User: The target is a bacterial universal stress protein.

Target sequence: MYKRILVPIDLQQDDRARRLGLNRAVELCRFYHAKLFALTVVPDMGMPIVAHYFPEDAGDKIVAEAETMLHEMVDSYIPDDIEVQHLVAQGSIYRRILRMAEKVDADLIVMPAHRMKLQDYLLGSNTAKVVRHAPCSVLVVRCDNDDCYELYEQNG

Starting minibinder: MRVKVRARKRPDGSLEVDVTVEPPGSPIEFDLFLPLKPDEVEASFLIPEGYVAEVEREGDFVVVRVRRLQ

Structure prediction before any mutation:
């Protein structure tokens, strides 16, 4: 059914919440013999004063560090029998997720759990925007009441 | 247990839904958002024993909510 599964990974997220999404994505990849696309998005610093303090190539160093961290995490958590492609993007989190899903022709995006209420507008802002605009199916993996975390939402 | 959901928008605007159940899957609650475009969607996913699936339309999406049976 699903053949190309995109899982966005917040490198600063709590490890338990990150594993819920990854474990579900891995299970689906095994069941459907799908390829896994592991994506981390480096958010824009955004503020002019922050840009003033970074050297000209600071963006390249941040992306390179994110790629290194992503590789280490994938090696630690993803079984060797899963075909995985590592992806790093920089910019608007939800827009880069959507663009990458299109670019790799993903048929499923796996998002980790958010704090959710009875109404749909209480999804985290990035997850809500991905769900609203996705060109493919979106799976939101829920946690127990004690374990729900928002993807990329700690920046407020 | 795998659940296959096929949903189609009828000409009168109502939703036609077919559900099929297959071998067991992961014991995790989730929401699956399926874009209803053009007006038909089909999905297959795993549900463990002791879980139920509810299907509803939310705008341009079919949402499958999988929850632990109380």
């Amino acid at each position: 059914m699903y053949k190309r599964i995109l899982v966005p990974i917040d490198l600063q997220q709590d490890d338990r919440a990150r594993r819920l999404g990854l474990n579900r994505a891995v299970e689906l990849c095994r069941f459907y013999h799908a390829k896994l696309f592991a994506l981390t998005v480096v958010p824009d610093m955004g503020m002019p004063i922050v840009a003033h303090y970074f050297p000209e190539d600071a963006g390249d160093k941040i992306v390179a560090e994110a790629e290194t961290m992503l590789h280490e995490m994938v090696d630690s958590y993803i079984p060797d029998d899963i075909e995985v492609q590592h992806l790093v993007a920089q910019g608007s989190i939800y827009r880069r997720i959507l663009r990458m899903a299109e670019k790799v022709d993903a048929d499923l995006i796996v998002m980790p759990a958010h704090r959710m209420k009875l109404q749909d507008y209480l999804l985290g802002s990035n997850t809500a925007k991905v769900v609203r605009h996705a060109p493919c199916s979106v799976l939101v993996v829920r946690c127990d009441n004690d374990d729900c975390y928002e993807l990329y939402e700690q920046n407020g | 247990m795998r659940v296959k959901v096929r949903a189609r928008k009828r000409p009168d605007g109502s939703l036609e839904v077919d559900v099929t159940v297959e071998p067991p899957g992961s014991p995790i609650e989730f929401d699956l958002f399926l874009p209803l475009k053009p007006d038909e969607v089909e999905a297959s996913f795993l549900i463990p024993e002791g879980y139920v699936a509810e299907v509803e339309r939310e705008g341009d999406f079919v949402v499958v909510r999988v929850r632990r049976l109380q």

Advisor: Every structure and binding outcome discussed here comes from computation rather than experiment.

User: The first variant is Glu29→Arg/Leu32→Arg/Phe33→Trp, all in binder strand 3. Glu29 pairs backbones with target Arg142, Leu32 rests on target Leu139, and Phe33 lies against target Val131 and Val140 while bonding to Val138's backbone. Is this a predicted upgrade over the starting design?

Advisor: No, it's a predicted downgrade, with no reliable docking arrangement. Burying a charge, enlarging the ring or placing arginine near target Arg142 could each be responsible. The starting design remains the incumbent.

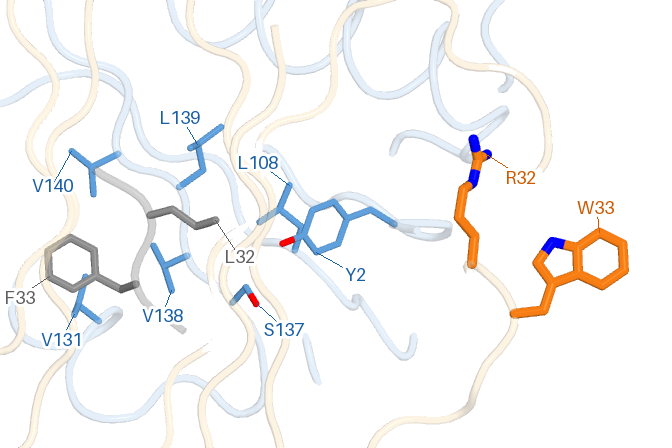
Phe33→Trp and Leu32→Arg are overlaid on the starting pose near target Val131, Leu139 and Val140, with old side chains gray, new ones orange and target residues blue. Here and below, any dashes link polar atoms that lie close in one sampled model; the text goes by what most predictions agree on, which may be fewer bonds.

User: Val3→Ile/Lys4→Glu/Arg6→Ser/Thr20→Ile changes binder strands 1 and 2, at positions with no lasting target contact. How does it change predicted affinity?

Advisor: It probably raises it, and this becomes the incumbent. The binder repositions: Ile3's backbone hydrogen-bonds to target Tyr32, Glu4 meets target Phe31, and binder Met1 reaches target Arg24 and Glu27, while strand 4 loses its contacts. Recruiting strand 1 may explain the gain, though no substitution can be singled out.

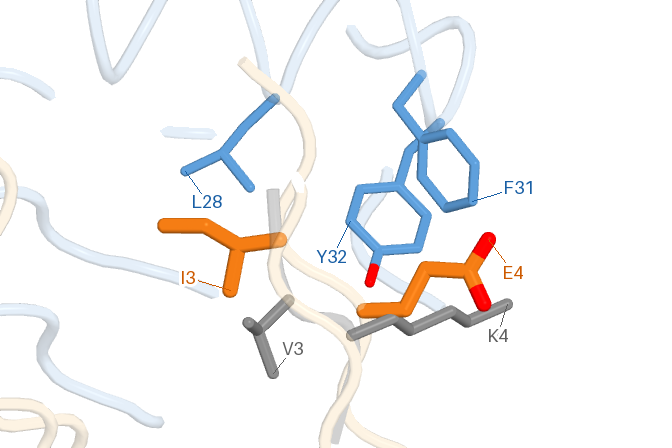
Val3→Ile and Lys4→Glu appear near target Leu28, Phe31 and Tyr32, with the earlier binder overlaid on the variant's pose.

User: Asp18→Asn/Pro38→Gly/Asp39→Glu alters strand 2 and a loop, where none of these residues engages the target. True or false: it would outperform the incumbent in modelled binding.

Advisor: True, it is predicted to, and it is carried forward. The new residues stay off the interface too, but the binder resettles, bringing Ile3 against target Arg24, Val5 against target Leu139 and Pro27 against target Cys143. Other contacts near its N-terminus disappear, and any benefit seems indirect.

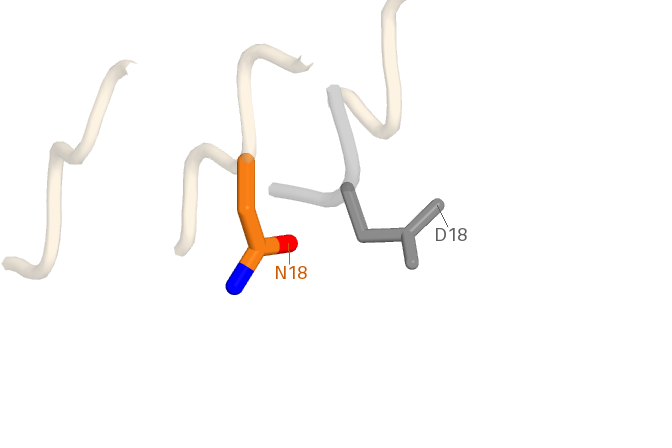
Asp18→Asn is shown, with no target residue near enough to draw.

User: Ala7→Pro/Glu40→Ile/Phe45→Arg changes strand 1, a loop and strand 4, again at positions without stable target contacts. Is it a predicted upgrade?

Advisor: Yes, it's a predicted upgrade and the new incumbent. The substituted residues don't engage the target, but another repositioning puts binder Met1 against target Arg24 and Leu28, and Arg2 against target Phe31, at the cost of some contacts from binder positions 3 to 5. The N-terminus may simply sit better.

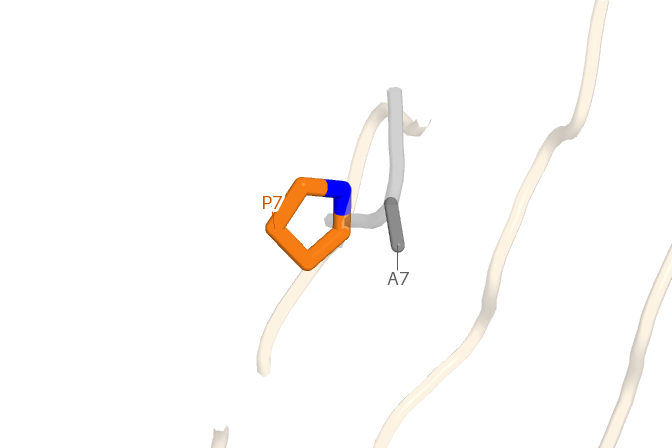
Ala7→Pro is shown with the earlier binder overlaid on the variant's pose and no target residue within drawing range.

User: Next is Glu4→Ser/Glu29→Gln/Phe30→Tyr. Glu4 touches target Met1, Glu29 both backbone-pairs with and leans on target Arg142, and Phe30 covers target Leu139. What happens to predicted affinity?

Advisor: It probably drops sharply. Ser4 only grazes target Tyr32, and binder Ile3 leaves target Leu139. Gln29 keeps the backbone pairing and hydrogen-bonds to target Asp144, while Tyr30 stays on Leu139. Losing acidic groups or adding a hydroxyl near a hydrophobic patch could hurt, but the causes are entangled.

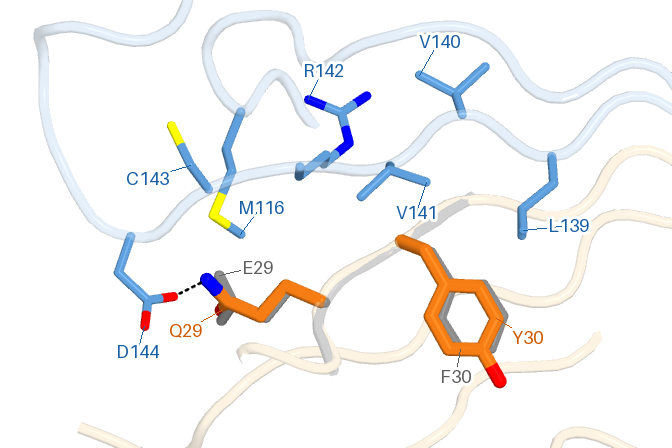
Glu29→Gln and Phe30→Tyr are shown with target Leu139, Arg142 and Asp144.

User: Arg2→Met replaces a strand 1 residue lying against target Phe31. True or false: it would beat the incumbent in modelled binding.

Advisor: False, it is predicted to underperform. Met2 still touches Phe31, so contact alone doesn't explain the loss. Arginine's positive charge may interact favorably with the aromatic ring, which methionine cannot reproduce.

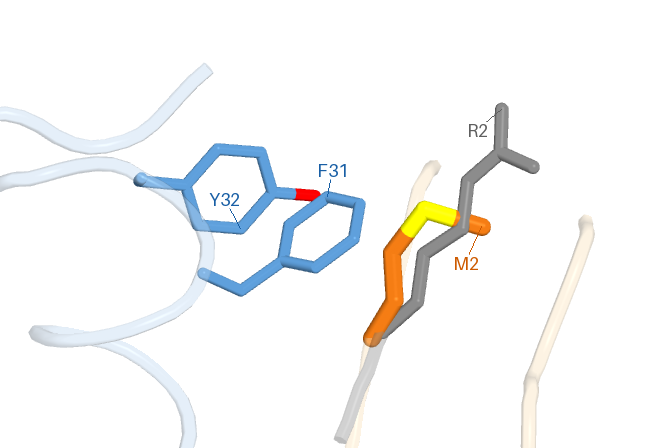
Arg2→Met is shown beside target Phe31 and Tyr32.

User: Val17→Leu changes a strand 2 residue that makes no persistent target contact. Is it a predicted upgrade?

Advisor: Yes, a predicted upgrade, and it takes over as incumbent. Leu17 doesn't engage the target either, but binder Pro24 now meets target Glu27. The larger side chain may adjust the binder's internal packing, though the contacts don't establish that.

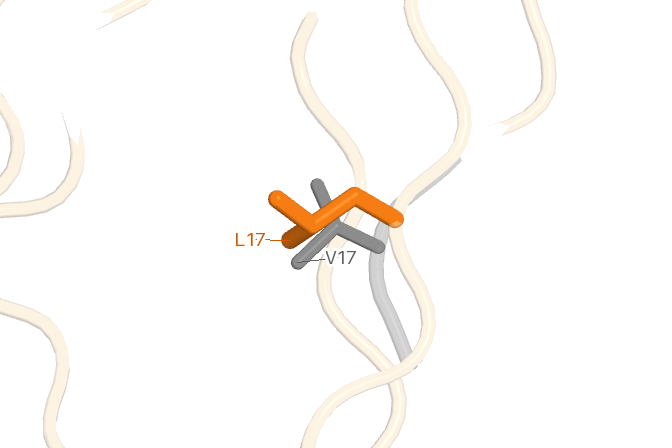
Val17→Leu is shown, too far from the target for any of its residues to appear.

User: Consider Glu4→Lys/Glu22→Asp/Leu32→Met/Arg67→Asn. Glu4 touches target Met1, Glu22 brushes target Phe31, Leu32 rests on target Leu139, and Arg67 in strand 6 lies against target Arg142 despite their like charges. How does predicted affinity change?

Advisor: It probably falls a long way. Met32 keeps Leu139 and Asn67 hydrogen-bonds to Arg142, but Lys4 merely skims target Tyr32, Asp22 loses contact, and binder Pro24 leaves target Glu27. Those losses may outweigh relief of the charge repulsion.

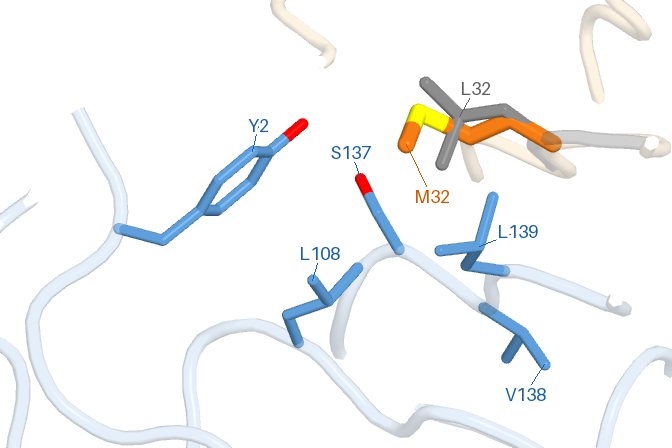
Leu32→Met is shown near target Ser137, Val138 and Leu139.

User: In Arg2→Tyr/Val5→Ala/Arg67→Glu, the old residues respectively lie against target Phe31, graze target Met1 and press on target Arg142. True or false: this variant would outperform the incumbent in modelled binding.

Advisor: False, it is predicted to trail badly. Tyr2 contacts target Phe31 and Tyr32, Ala5 still grazes Met1, and binder Glu29 gains a salt bridge to Arg142. However, Glu67 hardly reaches Arg142, and binder Pro24 leaves target Glu27. Losing either arginine could matter more than the new contacts.

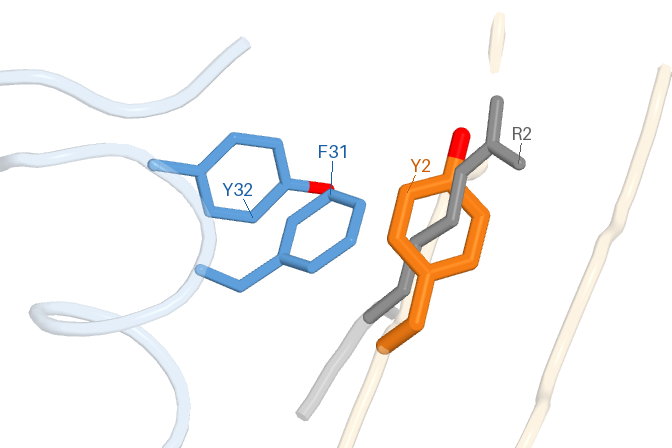
Arg2→Tyr is shown beside target Phe31 and Tyr32.

User: Arg2→Pro changes only that residue against target Phe31. Is it a predicted upgrade?

Advisor: No, it's a large predicted downgrade. Pro2 keeps the Phe31 contact, but binder Met1 loses its packing against target Glu27 and Leu28, and Ile3 also leaves Leu28. Besides removing the charge, proline restricts the backbone and probably dislodges its neighbors.

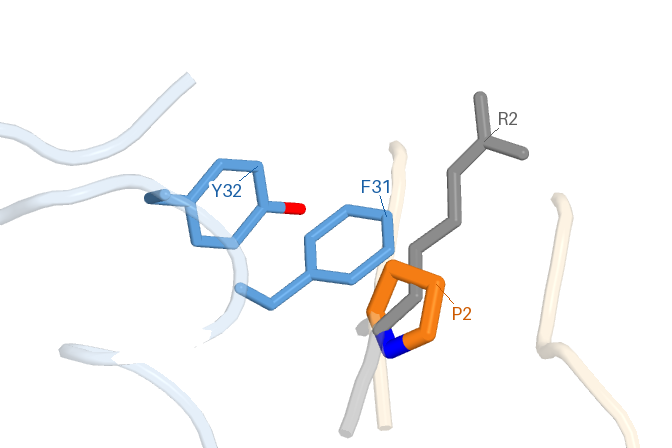
Arg2→Pro is shown with target Phe31 and Tyr32.

User: Ile3→Val shortens a strand 1 residue that touches target Leu28 and Leu139 and hydrogen-bonds through its backbone to target Tyr32. How does predicted affinity respond?

Advisor: It is probably about unchanged, so the incumbent keeps Ile3. Val3 gives up Leu139 but retains Leu28 and the hydrogen bond, while binder Glu4 gains contact with Tyr32. Either branched hydrophobic side chain seems sufficient.

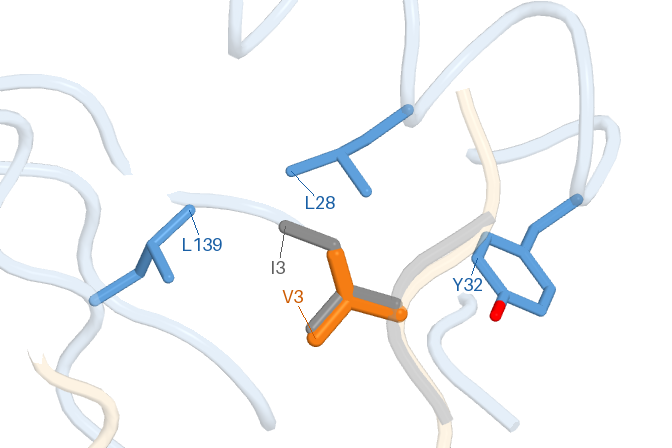
Ile3→Val is shown among target Leu28, Tyr32 and Leu139.

User: Next comes Glu4→Lys/Asp31→Glu/Phe61→Ser. Glu4 touches target Met1. Asp31 in strand 3 pairs backbones with target Val140 and forms a salt bridge with target Arg142, while Phe61 in strand 6 covers target Val131 and Arg132. True or false: it would outperform the incumbent in modelled binding.

Advisor: False, it is predicted to do far worse, and no trustworthy complex emerges. Serine cannot replace phenylalanine's hydrophobic surface, but the longer acid at 31 or the charge reversal at 4 may also contribute.

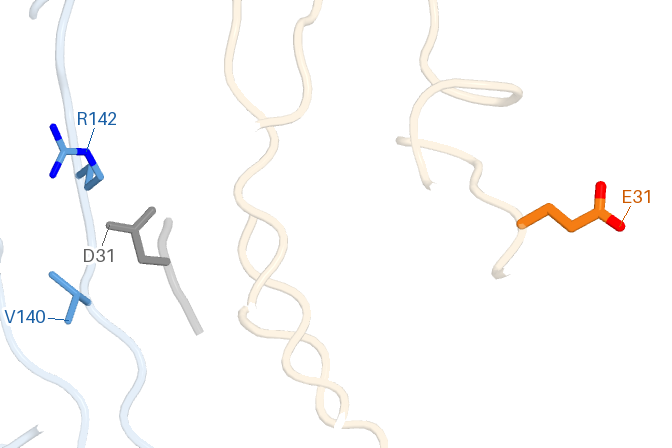
Asp31→Glu is overlaid on the incumbent's pose beside target Val140 and Arg142.

User: Asp31→Trp alone replaces the residue that backbone-pairs with target Val140 and salt-bridges target Arg142. Is it a predicted upgrade?

Advisor: No, it's a steep predicted downgrade. Trp31 preserves the backbone pairing and leans on Arg142, which forms a salt bridge with binder Glu29 instead. That apparently compensates poorly, suggesting that the aspartate side chain itself matters.

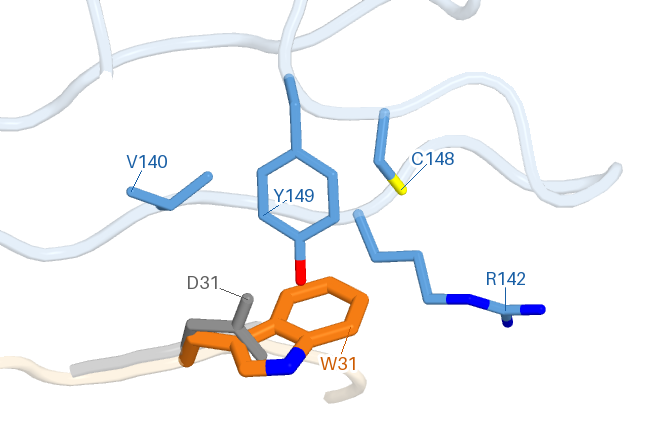
Asp31→Trp is shown with target Val140, Arg142, Cys148 and Tyr149.

User: Arg2→Ala/Val5→Leu/Arg67→Glu again replaces the residues against target Phe31, near target Met1 and against target Arg142. What does it do to predicted affinity?

Advisor: It probably lowers it greatly. Leu5 reaches target Leu139 and Tyr32, and new salt bridges form elsewhere, but Ala2 loses Phe31 and Glu67 scarcely meets Arg142. Binder Met1, Pro24 and Pro27 also lose contacts with target Leu28, Glu27 and Arg24 respectively. A weaker grip on that helix is a plausible cause.

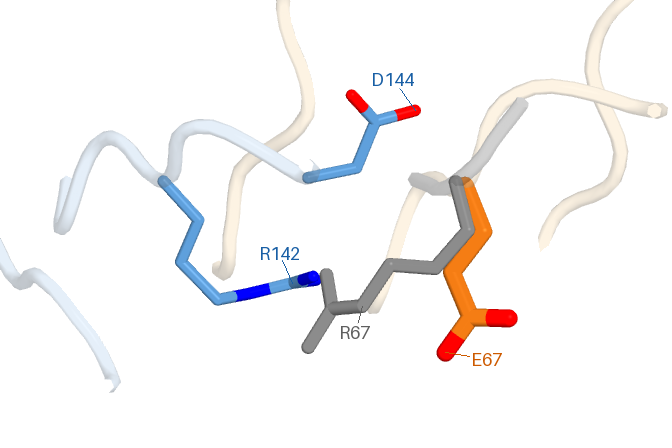
Arg67→Glu is shown near target Arg142 and Asp144.

User: Take Met1→Gln/Ser26→Met/Pro27→Ala/Asp31→Ser. Binder Met1 nestles against target Arg24, Glu27 and Leu28, pairing backbones with Glu27. In a loop, Ser26 touches target Leu151 and Pro27's backbone bonds to target Arg24. Asp31 holds target Val140 and Arg142. True or false: this would beat the incumbent in modelled binding.

Advisor: False, it is predicted to fall far short. Gln1 holds only Arg24, Met26 and Ala27 make glancing contacts, and Ser31 keeps the backbone pairing without the salt bridge. Both the helix contacts and the charge pairing suffer, so the loss may be shared.

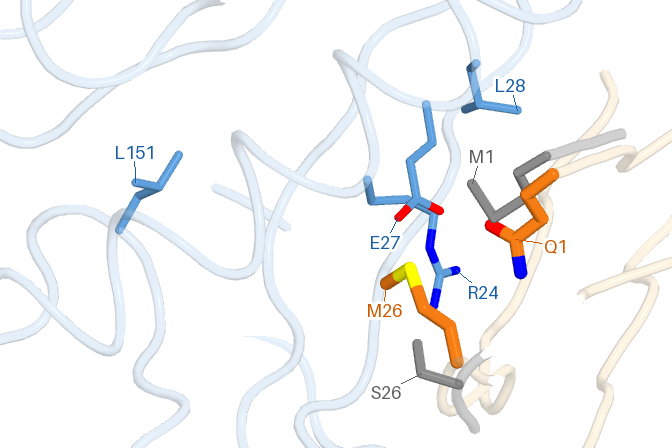
Met1→Gln and Ser26→Met are shown with target Arg24, Glu27, Leu28 and Leu151.

User: Now Pro24→Tyr/Glu29→Gln/Asp31→Trp. Loop residue Pro24 touches target Glu27. Glu29 pairs with target Arg142 and bonds to target Asp144's backbone, near its like charge. Asp31 holds target Val140 and Arg142. Is this a predicted upgrade?

Advisor: No, it's a predicted downgrade, though milder than Asp31→Trp alone. Tyr24 loses contact and Asp31's salt bridge is gone. Trp31 now lies against target Leu123 and Val140 as well as Arg142, and neutral Gln29 hydrogen-bonds to Asp144 without repulsion, which may soften the loss.

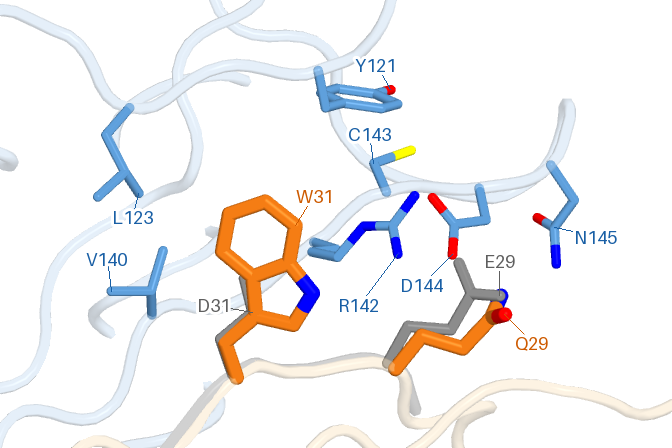
Asp31→Trp and Glu29→Gln are shown near target Leu123, Val140, Arg142 and Asp144.

User: Asp31→Thr/Phe33→Ile/Arg68→His replaces Asp31, salt-bridged to target Arg142, Phe33, lying against target Val131 and Val140, and Arg68 in strand 6, salt-bridged to target Asp147. How does predicted affinity change?

Advisor: It probably drops sharply, and the binder's placement becomes uncertain. Giving up charge pairing and an aromatic ring together may remove too much support, though their separate costs are unknown.

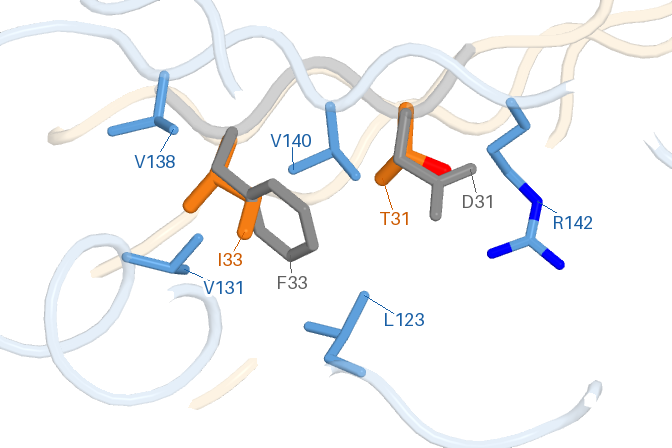
Phe33→Ile and Asp31→Thr are overlaid on the incumbent's pose near target Val131, Val140 and Arg142.

User: In Arg2→Tyr/Val5→Leu/Asp31→Asn, Arg2 starts against target Phe31, Val5 grazes target Met1, and Asp31 holds target Val140 and Arg142. True or false: it would outperform the incumbent in modelled binding.

Advisor: False, it is predicted to fare far worse, with no dependable binding geometry. Asparagine has aspartate's shape without its charge, so a lost salt bridge is a reasonable suspect, as is replacing Arg2.

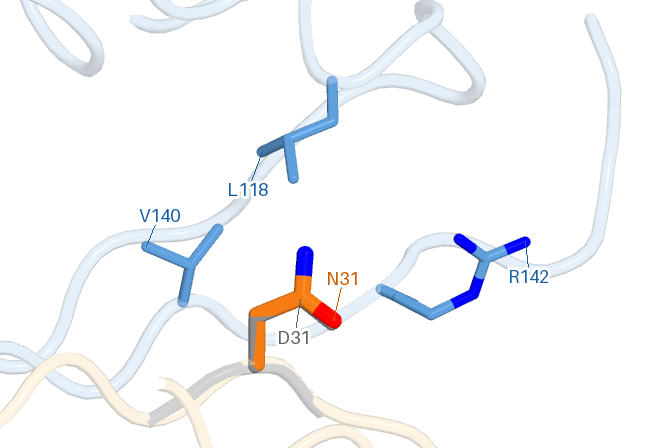
Asp31→Asn is shown with target Leu118, Val140 and Arg142.

User: Which design is best overall?

Advisor: The Val17→Leu variant, which also carries Val3→Ile/Lys4→Glu/Arg6→Ser/Thr20→Ile, Asp18→Asn/Pro38→Gly/Asp39→Glu and Ala7→Pro/Glu40→Ile/Phe45→Arg. It is predicted to bind far better than the starting design, with a confidently modelled interface.

Final sequence: MRIEVSPRKRPDGSLELNVIVEPPGSPIEFDLFLPLKGEIVEASRLIPEGYVAEVEREGDFVVVRVRRLQ

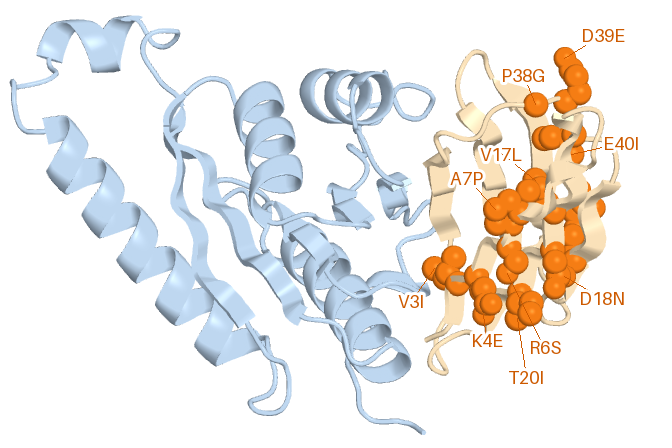
The whole final complex shows the target in pale blue, the binder in pale orange and side chains that differ from the start as orange spheres.

User: What does this target want from a binder?

Advisor: The predictions favor a strand, binder residues 29 to 33, that pairs backbones with target Val138, Val140 and Arg142. Binder Phe30 and Leu32 cover target Leu139, while Phe33 and Phe61 put aromatic rings against target Val131. Position 31 favors aspartate facing target Arg142: every variant replacing it is predicted to bind worse, although only tryptophan is tested alone. Binder Arg68 adds a salt bridge to target Asp147.

On the target helix running from Arg24 to Tyr32, the predictions favor binder Met1 against Leu28, arginine at 2 against Phe31, and isoleucine or valine at 3. They disfavor methionine and especially proline at 2. Variants replacing binder Glu4, Phe33 or Arg67 also lose, though always with other substitutions present, so Arg67's like charge beside target Arg142 isn't evidently a flaw to fix.

The predicted gains all come from positions that initially lack stable target contacts. That favors adjusting the supporting scaffold while preserving the paired strand, its hydrophobic side chains and its salt bridge.